The target is a histidine kinase/HSP90-like ATPase domain-containing protein from Nonomuraea, possibly one domain of a longer chain. The site considered here consists mainly of β-strands and adjoining loops.

Target sequence: MSDQVLVELTFPGVAAWVPLARRWVADALVAAGHRDMDGARLVTSELVGNAVLHTASGRPGGLVMVRVSQVAEAVARIEVIDQGAKTSPHPRRSDDDECGGRGLWAVQQSSISWGTRNAPLRWNLVWAEVSTLELLSAGASP

The binder is an antibody Fv, with this starting sequence: VH: QVQLQESGPGLVKPSQTLSLTCSFSGFLSIGGGFSFGWIRQPSGKGLEWLAHIEFDGEKYYNPSLKSRLTISKDTSKNQVSLKITSVTAADTAVYFCARVRVEGTIFTSWGQGTLVTVSS VL: DIQMTQSTSSLSASVGDRVTITCRASQSISDYLNWYQQKPGKAVKLLIYWASTLHSGVPSRFSGSGSGTDYTLTISSLQQEDFATYFCQQYYSSLSTFGQGTKLEIK

Predicted starting complex, target first:
């Protein structure tokens, strides 16, 4: 099936942009008729946060790109492109890596599917497809 | 929606420098991070990639033309430029700018092209 | 440089036909291959990227397949608006190259 790109955003790789990226992703999906943006918001926060914390995108002058696509009426794809480890393959500190790794676990739990592509020392792309199907309230339980 | 418009001189004399500008409109770019490229097509012939510039400013050139090409980006004006030095009749072509999908050289949106003729 | 070869320079077919256009790379390109459509007087249009992913707004009668060095573009039921020249392009290396093009003519 044909997918449709709804928005492409490029912004500085700083934490202050994570809430703005979430808003723009959600707004694009609402404008396209999607009804539950909670998965898309989570995925956007985790993937953009990982780009800021763990890649050259988070260094001074660094950039992140987010692409939002409609894959089906109630399925969205969130793609995050970062600048990778442009100058050094040296591992980040383990506590930073552990935060990023836990973010990808949350992405896996909140998405239909996800994956990566990269060009070594140039960029990484991480993508996730999420349901935007509206959930009805669950019955009360003691 | 992003729109692309090439601007060029139309006619250039041999040995001169060909200067091209691509203007894009829309507010999809914050921080000037879009990626763009230039492709040309001589009359009745195929497409030839010339150069592209990534969202982070990294530049790539066709190696057969590299010594003659300069690509640049002016993020404040939403413009990408290409210069080709020492032109000959072989540089006569339609010149296209295109938006590049940053994870590779995927030309997602193309301008209509501008014809440049190199003639004395 | 990675050379891209489209062995057929022109093809004739009728509306409703299934059409296959082929592209061969001089080395494996790991699905880093795009297909484009060029019509006279129109902007070039991206059809398929990453060998098989259909670009936004492209009709589902277009599909891409292949791997390694051999790739194909298929039009499952040819329409009048599909007469055009089709180009493949590799981007496995940072030094992107295009095939020579295949002109599709409708009988």
């Amino acid at each position: 099936m044909s997918d449709q790109v709804l928005v492409e955003l490029t912004f500085p790789g700083v934490a202050a942009w994570v809430p703005l990226a979430r808003r723009w992703v959600a707004d694009a999906l609402v404008a396209a008729g999607h009804r539950d943006m909670d998965g898309a918001r989570l995925v956007t926060s985790e993937l953009v946060g990982n780009a800021v914390l763990h890649t050259a995108s988070g260094r001074p002058g660094g950039l992140v790109m987010v692409r939002v696509s409609q894959v089906a009426e109630a399925v969205a794809r969130i793609e995050v492109i970062d600048q990778g480890a442009k100058t050094s393959p040296h591992p980040r500190r383990s506590d930073d890596d552990e935060c990023g790794g836990r973010g990808l676990w949350a992405v896996q739990q909140s998405s239909i599917s996800w994956g990566t592509r990269n060009a070594p020392l140039r960029w990484n792309l991480v993508w996730a497809e999420v349901s935007t199907l509206e959930l009805l309230s669950a019955g009360a339980s003691p | 929606q992003v729109q692309l418009q090439e601007s060029g001189p139309g006619l250039v004399k041999p040995s001169q420098t060909l200067s091209l500008t691509c203007s894009f409109s829309g507010f999809l770019s914050i921080g000037g991070g879009f990626s763009f490229g230039w492709i040309r097509q001589p009359s009745g012939k195929g497409l030839e990639w010339l150069a592209h510039i990534e969202f982070d400013g990294e530049k790539y050139y066709n190696p057969s033309l590299k010594s003659r090409l300069t690509i640049s980006k002016d993020t404040s004006k939403n413009q990408v430029s290409l210069k080709i030095t020492s032109v000959t009749a072989a540089d006569t072509a339609v010149y296209f700018c295109a938006r590049v999908r940053v994870e590779g050289t995927i030309f997602t949106s193309w301008g209509q092209g501008t014809l440049v003729t190199v003639s004395s | 440089d990675i050379q891209m070869t489209q062995s057929t320079s022109s093809l004739s077919a009728s509306v409703g036909d299934r059409v296959t256009i082929t592209c061969r790379a001089s080395q494996s390109i790991s699905d880093y291959l795009n297909w484009y459509q060029q019509k006279p007087g129109k902007a070039v249009k991206l059809l398929i990227y990453w060998a098989s992913t259909l670009h936004s707004g492209v009709p589902s009668r277009f599909s891409g397949s292949g791997s390694g060095t051999d790739y194909t573009l298929t039009i499952s039921s040819l329409q009048q608006e599909d007469f055009a020249t089709y180009f493949c392009q590799q981007y496995y290396s940072s030094l992107s190259t295009f095939g020579q093009g295949t002109k599709l003519e409708i009988k």

Numbering is sequential along each chain, and binder residues are marked VH or VL. All structures and effects on binding described here are inferred by computation, not observed experimentally. Each candidate is made from and compared with the parent sequence, the best design so far. Initially this is the starting Fv, which has no reliable placement on the target.

## Candidate 1

VL Y32→K, in CDR-L1, is predicted to be damaging. A flexible cation replaces an aromatic ring, but neither version docks reliably, so contacts cannot explain the result. The parent sequence stands.

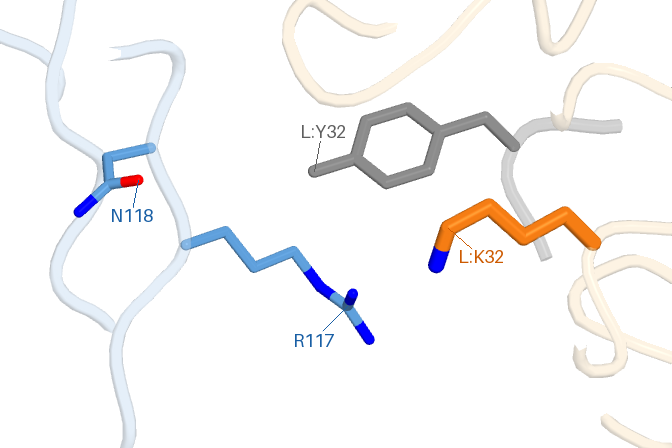
VL Y32→K is shown with target R117 and N118, with the old side chain gray, the new one orange and target residues blue. In every panel, a dashed line is a polar contact in that particular model; some don't hold up in repeat predictions, and the text doesn't count them.

## Candidate 2

Together, VH F34→R in CDR-H1 and VH E58→S in CDR-H2 are predicted to be damaging. Both make the Fv more positive, but its placement remains uncertain and the cause is unresolved. Neither is kept.

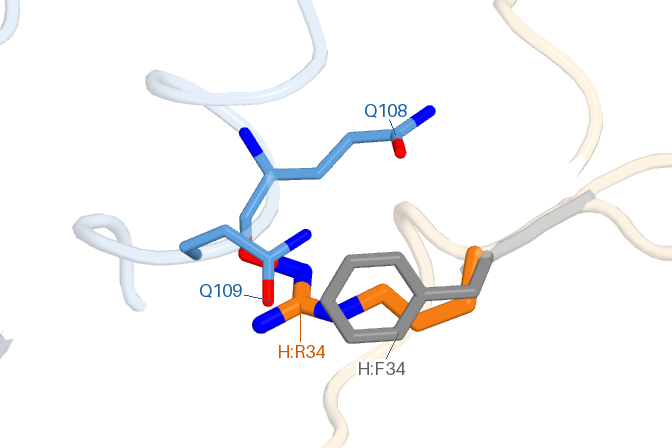
VH F34→R is shown with target Q108 and Q109, the old binder overlaid on the new pose.

## Candidate 3

VH E54→F and D56→T in CDR-H2, with VH R101→G in CDR-H3, are predicted to be tolerated, with no net gain. This candidate does adopt a defined pose: VH F54 lies against target L121 and W123, and VH T56 against target Q83 and W123, while VH G101 makes no lasting contact. The starting Fv remains the parent sequence.

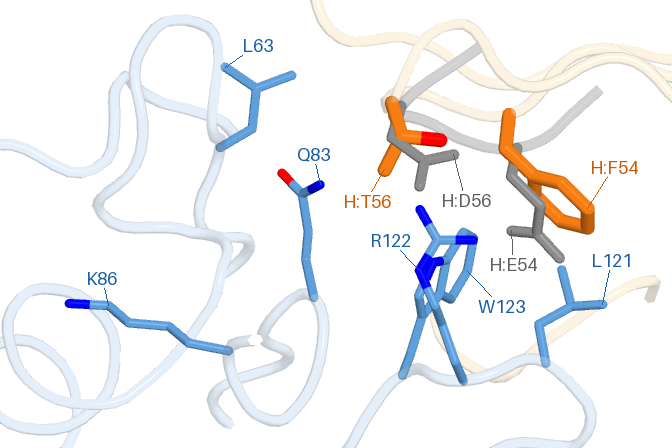
VH D56→T and E54→F are shown with target residues including Q83, L121 and W123.

## Candidate 4

The combination of VH L28→P, VH F55→M and VL W50→Y is predicted to be advantageous. Unlike the parent sequence, it has a well-defined interface. In CDR-H1, VH P28 forms a main-chain hydrogen bond with target E8, on a strand. In CDR-H2, VH M55 nestles against target T10, M65 and W123, and in CDR-L2, VL Y50 meets target R117.

Proline may stiffen the loop for backbone pairing, and flexible methionine may suit an uneven, largely nonpolar patch, but their contributions are not separated. All three changes are carried forward.

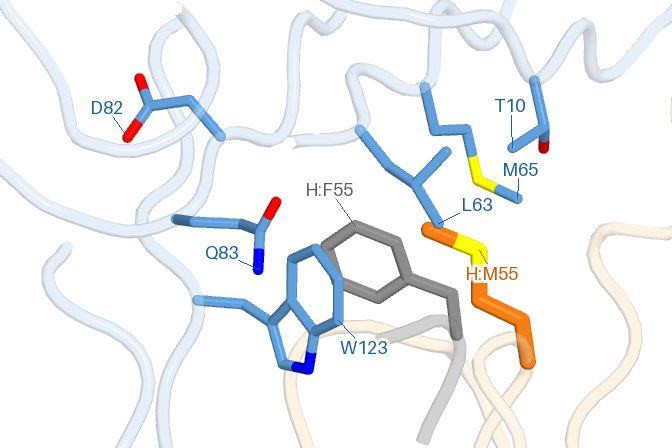
VH F55→M is shown with target residues including T10, M65 and W123.

## Candidate 5

Pairing VH G33→D in CDR-H1 with VH E103→V in CDR-H3 is predicted to be severely damaging. In the parent sequence, VH G33 grazes target T10 and M65, while VH E103 forms a salt bridge with target R67 despite lying near the acidic target E79. The candidate no longer docks reliably. Losing the salt bridge or forcing a carboxylate beside methionine could each be responsible, and both changes are discarded.

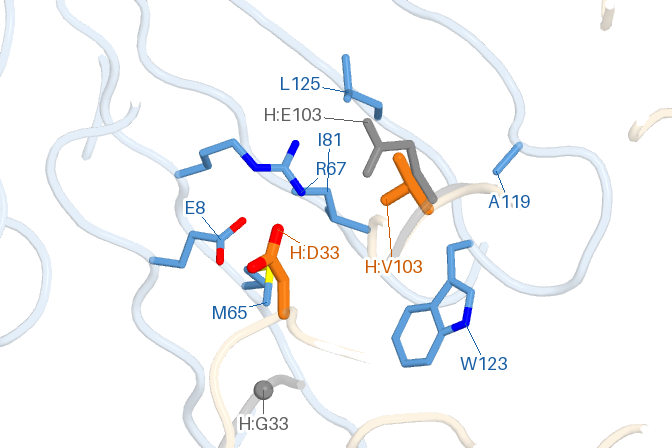
VH E103→V and G33→D are overlaid on the earlier pose, with target residues including E8, M65 and R67.

## Candidate 6

On its own, VH E54→L is predicted to be strongly damaging. The glutamate forms a salt bridge with target R122 and a hydrogen bond to target W123. Leucine can make neither, which probably explains why the defined pose disappears. Phenylalanine is tolerated here in candidate 3, but alongside other changes and against a parent sequence with no established interface to lose. VH E54 stays.

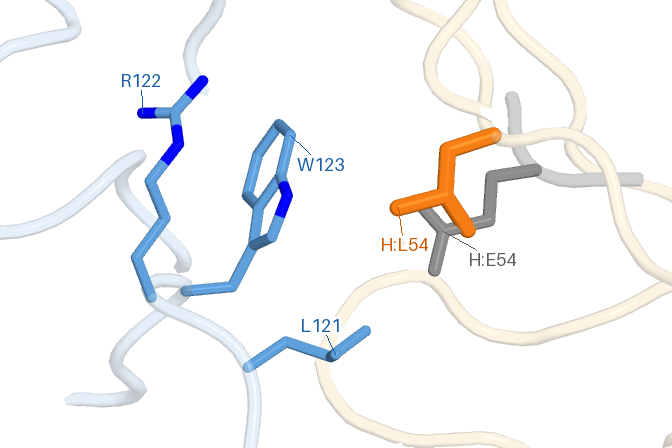
VH E54→L is shown with target L121, R122 and W123.

## Candidate 7

VH G104→S in CDR-H3 and VL Y91→S in CDR-L3 are jointly predicted to be advantageous. Beforehand, VL Y91 rests on target P120 and VH G104 brushes it; afterwards, each serine lightly touches target L121. Nearby, VL Y32 shifts from target P120 to A119, gaining a hydrogen bond to its backbone. VH D56 reaches target W123, while VH Y60 leaves target L121.

Removing a bulky ring may let this target loop settle more comfortably against the Fv, although this candidate alone cannot separate the changes. Both enter the parent sequence.

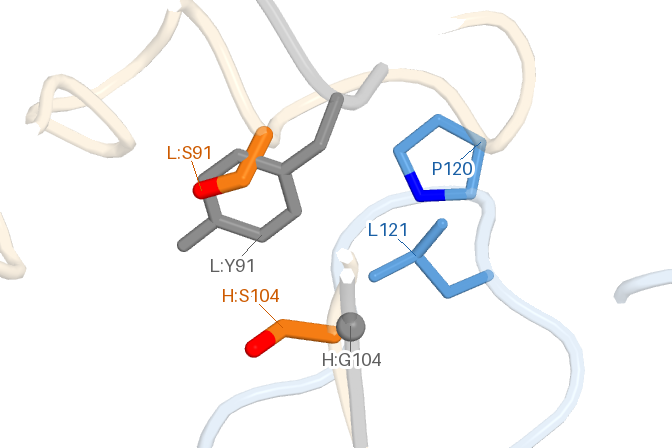
VL Y91→S and VH G104→S are shown with target P120 and L121.

## Candidate 8

This candidate carries VH I30→F, VH Y60→W and VL S56→R, and is predicted to be damaging. In CDR-H1, VH I30 sits against target V7, L9 and W24 and pairs with the backbone of target E8 and T10. Phenylalanine reaches target W17 but gives up target V7 and the bond to E8.

In CDR-H2, VH W60 only skims target R122, as tyrosine does. In CDR-L2, VL R56 trades faint contact with target S2 and D3 for a hydrogen bond to the target V5 backbone. VL Y32 also loses its bond to target A119. Disturbed backbone pairing is one plausible cause, and none of the changes is retained.

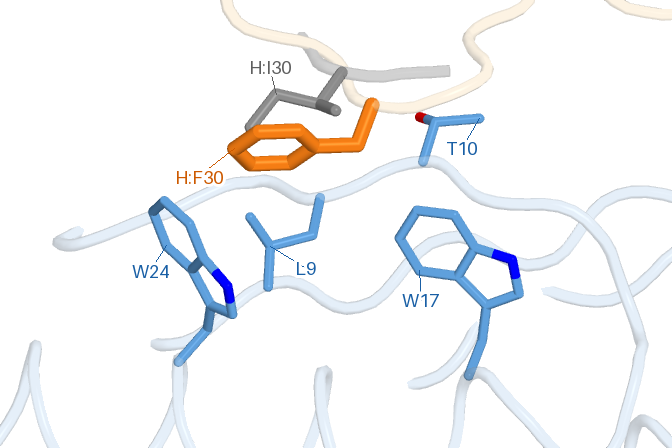
VH I30→F is shown with target L9, T10, W17 and W24, the old binder overlaid on the new pose.

## Candidate 9

In CDR-H3, VH T105→G is predicted to be advantageous. Threonine has no persistent target contact, and glycine only grazes target L121. Elsewhere, VH E103 gains packing against target W123 as VH E54 loses it, VH M55 leaves target T10, and VH S29 loses a hydrogen bond to target E8. These mixed shifts do not clearly explain the gain, though glycine may ease the loop's conformation. The change is adopted.

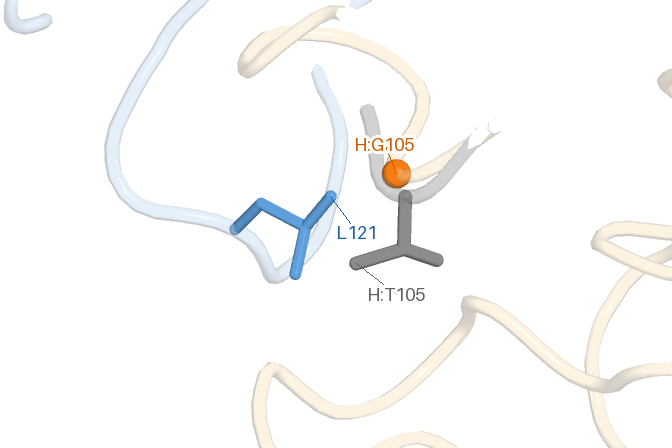
VH T105→G is shown with target L121.

## Candidate 10

VL Y92→A, in CDR-L3, is predicted to be tolerated, leaving the design about level. Tyrosine's packing against target P120 gives way to light contact with target P120 and L121, and VH E103 loses contact with target L125. The ring appears dispensable, but removing it offers no benefit, so the parent sequence is unchanged.

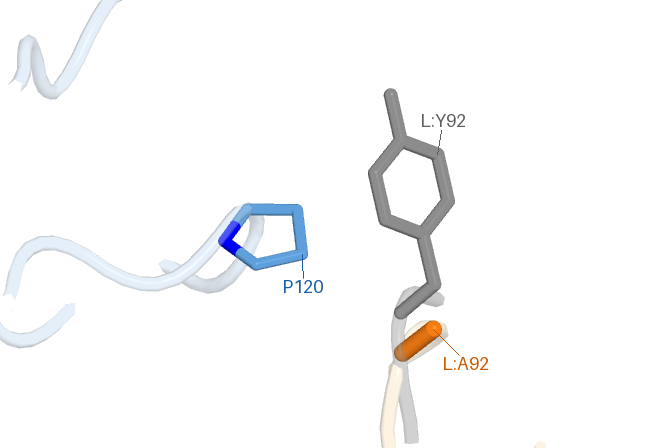
VL Y92→A is shown with target P120.

## Candidate 11

VH I30→N combined with VH V102→Y is predicted to be severely damaging. In the parent sequence, VH I30 covers target V7, L9 and W24, and VH V102 in CDR-H3 lies against target W123. The candidate has no dependable pose. Polar asparagine may suit the hydrophobic patch poorly, tyrosine may crowd the tryptophan, or both. The pair is dropped.

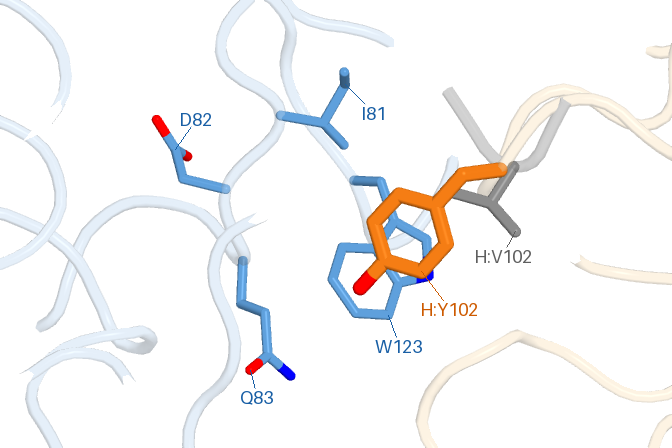
VH V102→Y is overlaid on the earlier pose, with target I81, D82, Q83 and W123.

## Candidate 12

The CDR-H2 change VH E58→Q is predicted to be tolerated and essentially neutral. Both side chains lie against target R122, suggesting that this contact does not depend on a negative charge. The parent sequence keeps glutamate.

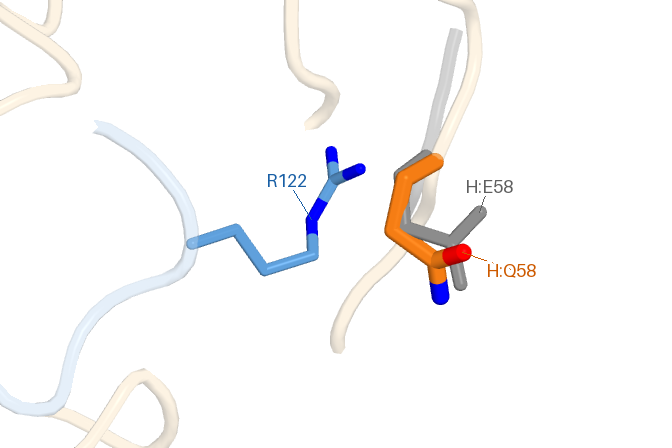
VH E58→Q is shown with target R122.

## Candidate 13

VL Y50→W, which restores the starting residue, is predicted to be advantageous. Tryptophan preserves the contact with target R117 and extends to target L125, while VL Y32 gains packing against target L121. The larger ring probably spans these strand residues better. This also suggests that the gain in candidate 4 comes from its VH changes. Tryptophan is carried forward.

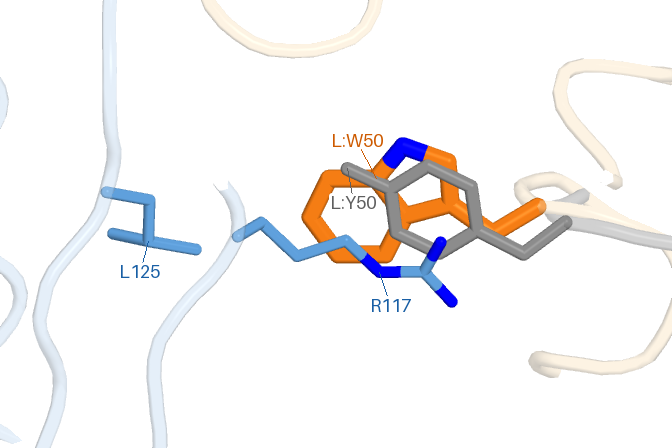
VL Y50→W is shown with target R117 and L125.

## Candidate 14

VL S91→Y, also a return to the starting residue, is predicted to be strongly damaging. Serine's light touch on target L121 is replaced by a ring against target P120. VH E54 gains packing with target W123, and VH M55 with target T10 and L63. However, packing is lost between VH P28 and target L6, VH E103 and target W123, and VL Y32 and target L121.

The bulky ring seems to shift the whole interface unfavorably, which supports a role for VL S91 in the gain of candidate 7. Serine is retained.

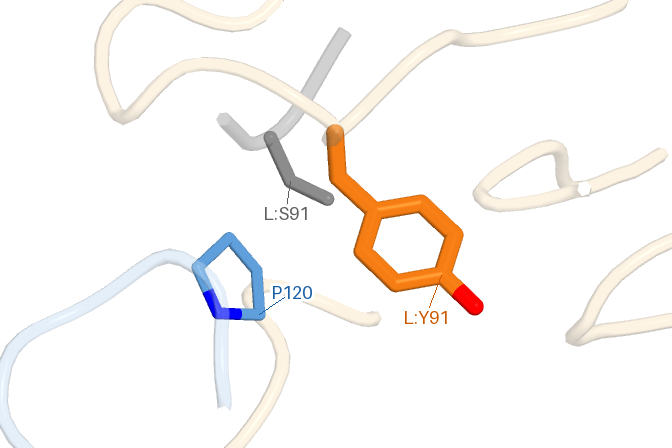
VL S91→Y is shown with target P120.

## Resulting design and target preferences

Candidate 13 is the best design overall and is predicted to be far better than the start, with a confidently modelled interface. It carries VH L28→P, F55→M, G104→S and T105→G, together with VL Y91→S.

Final sequence: VH: QVQLQESGPGLVKPSQTLSLTCSFSGFPSIGGGFSFGWIRQPSGKGLEWLAHIEMDGEKYYNPSLKSRLTISKDTSKNQVSLKITSVTAADTAVYFCARVRVESGIFTSWGQGTLVTVSS VL: DIQMTQSTSSLSASVGDRVTITCRASQSISDYLNWYQQKPGKAVKLLIYWASTLHSGVPSRFSGSGSGTDYTLTISSLQQEDFATYFCQQSYSSLSTFGQGTKLEIK

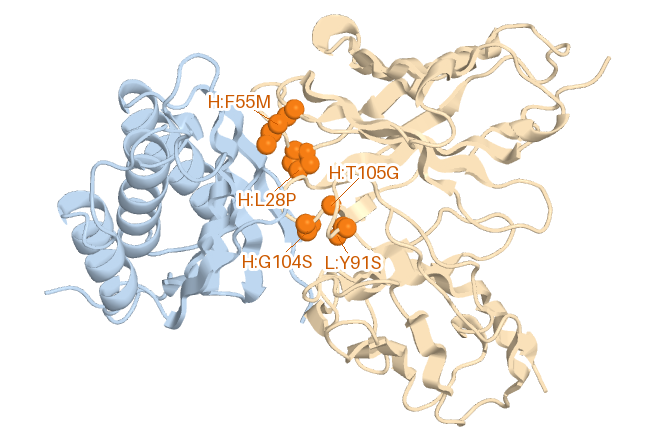
The final complex is shown with the target pale blue, the binder pale orange and side chains that differ from the start as orange spheres.

The predictions favor a CDR-H1 that pairs with the target backbone at E8 and T10, with nonpolar VH P28 and I30 covering target L6, V7, L9 and W24. Around target W123, they favor moderately sized hydrophobic residues, VH M55 and V102. Complementary charges complete the VH interface: VH E54 and D56 pair with target R122, VH E103 with target R67, and VH R99 with target E8. Of these charges, only VH E54 is tested alone.

On VL, the predictions favor a broad aromatic at position 50 and a small residue at 91, with VL Y32 against target P120 and L121. Glycine is preferred at VH 105, whereas VH 58 and VL 92 allow some variation. The predictions argue most directly against bulk at VL 91 and replacing the VH E54 carboxylate with leucine. Less certainly, because the changes come in combination, they disfavor aromatic or polar residues at VH 30, an acid at VH 33, a large ring at VH 102 and loss of the acid at VH 103.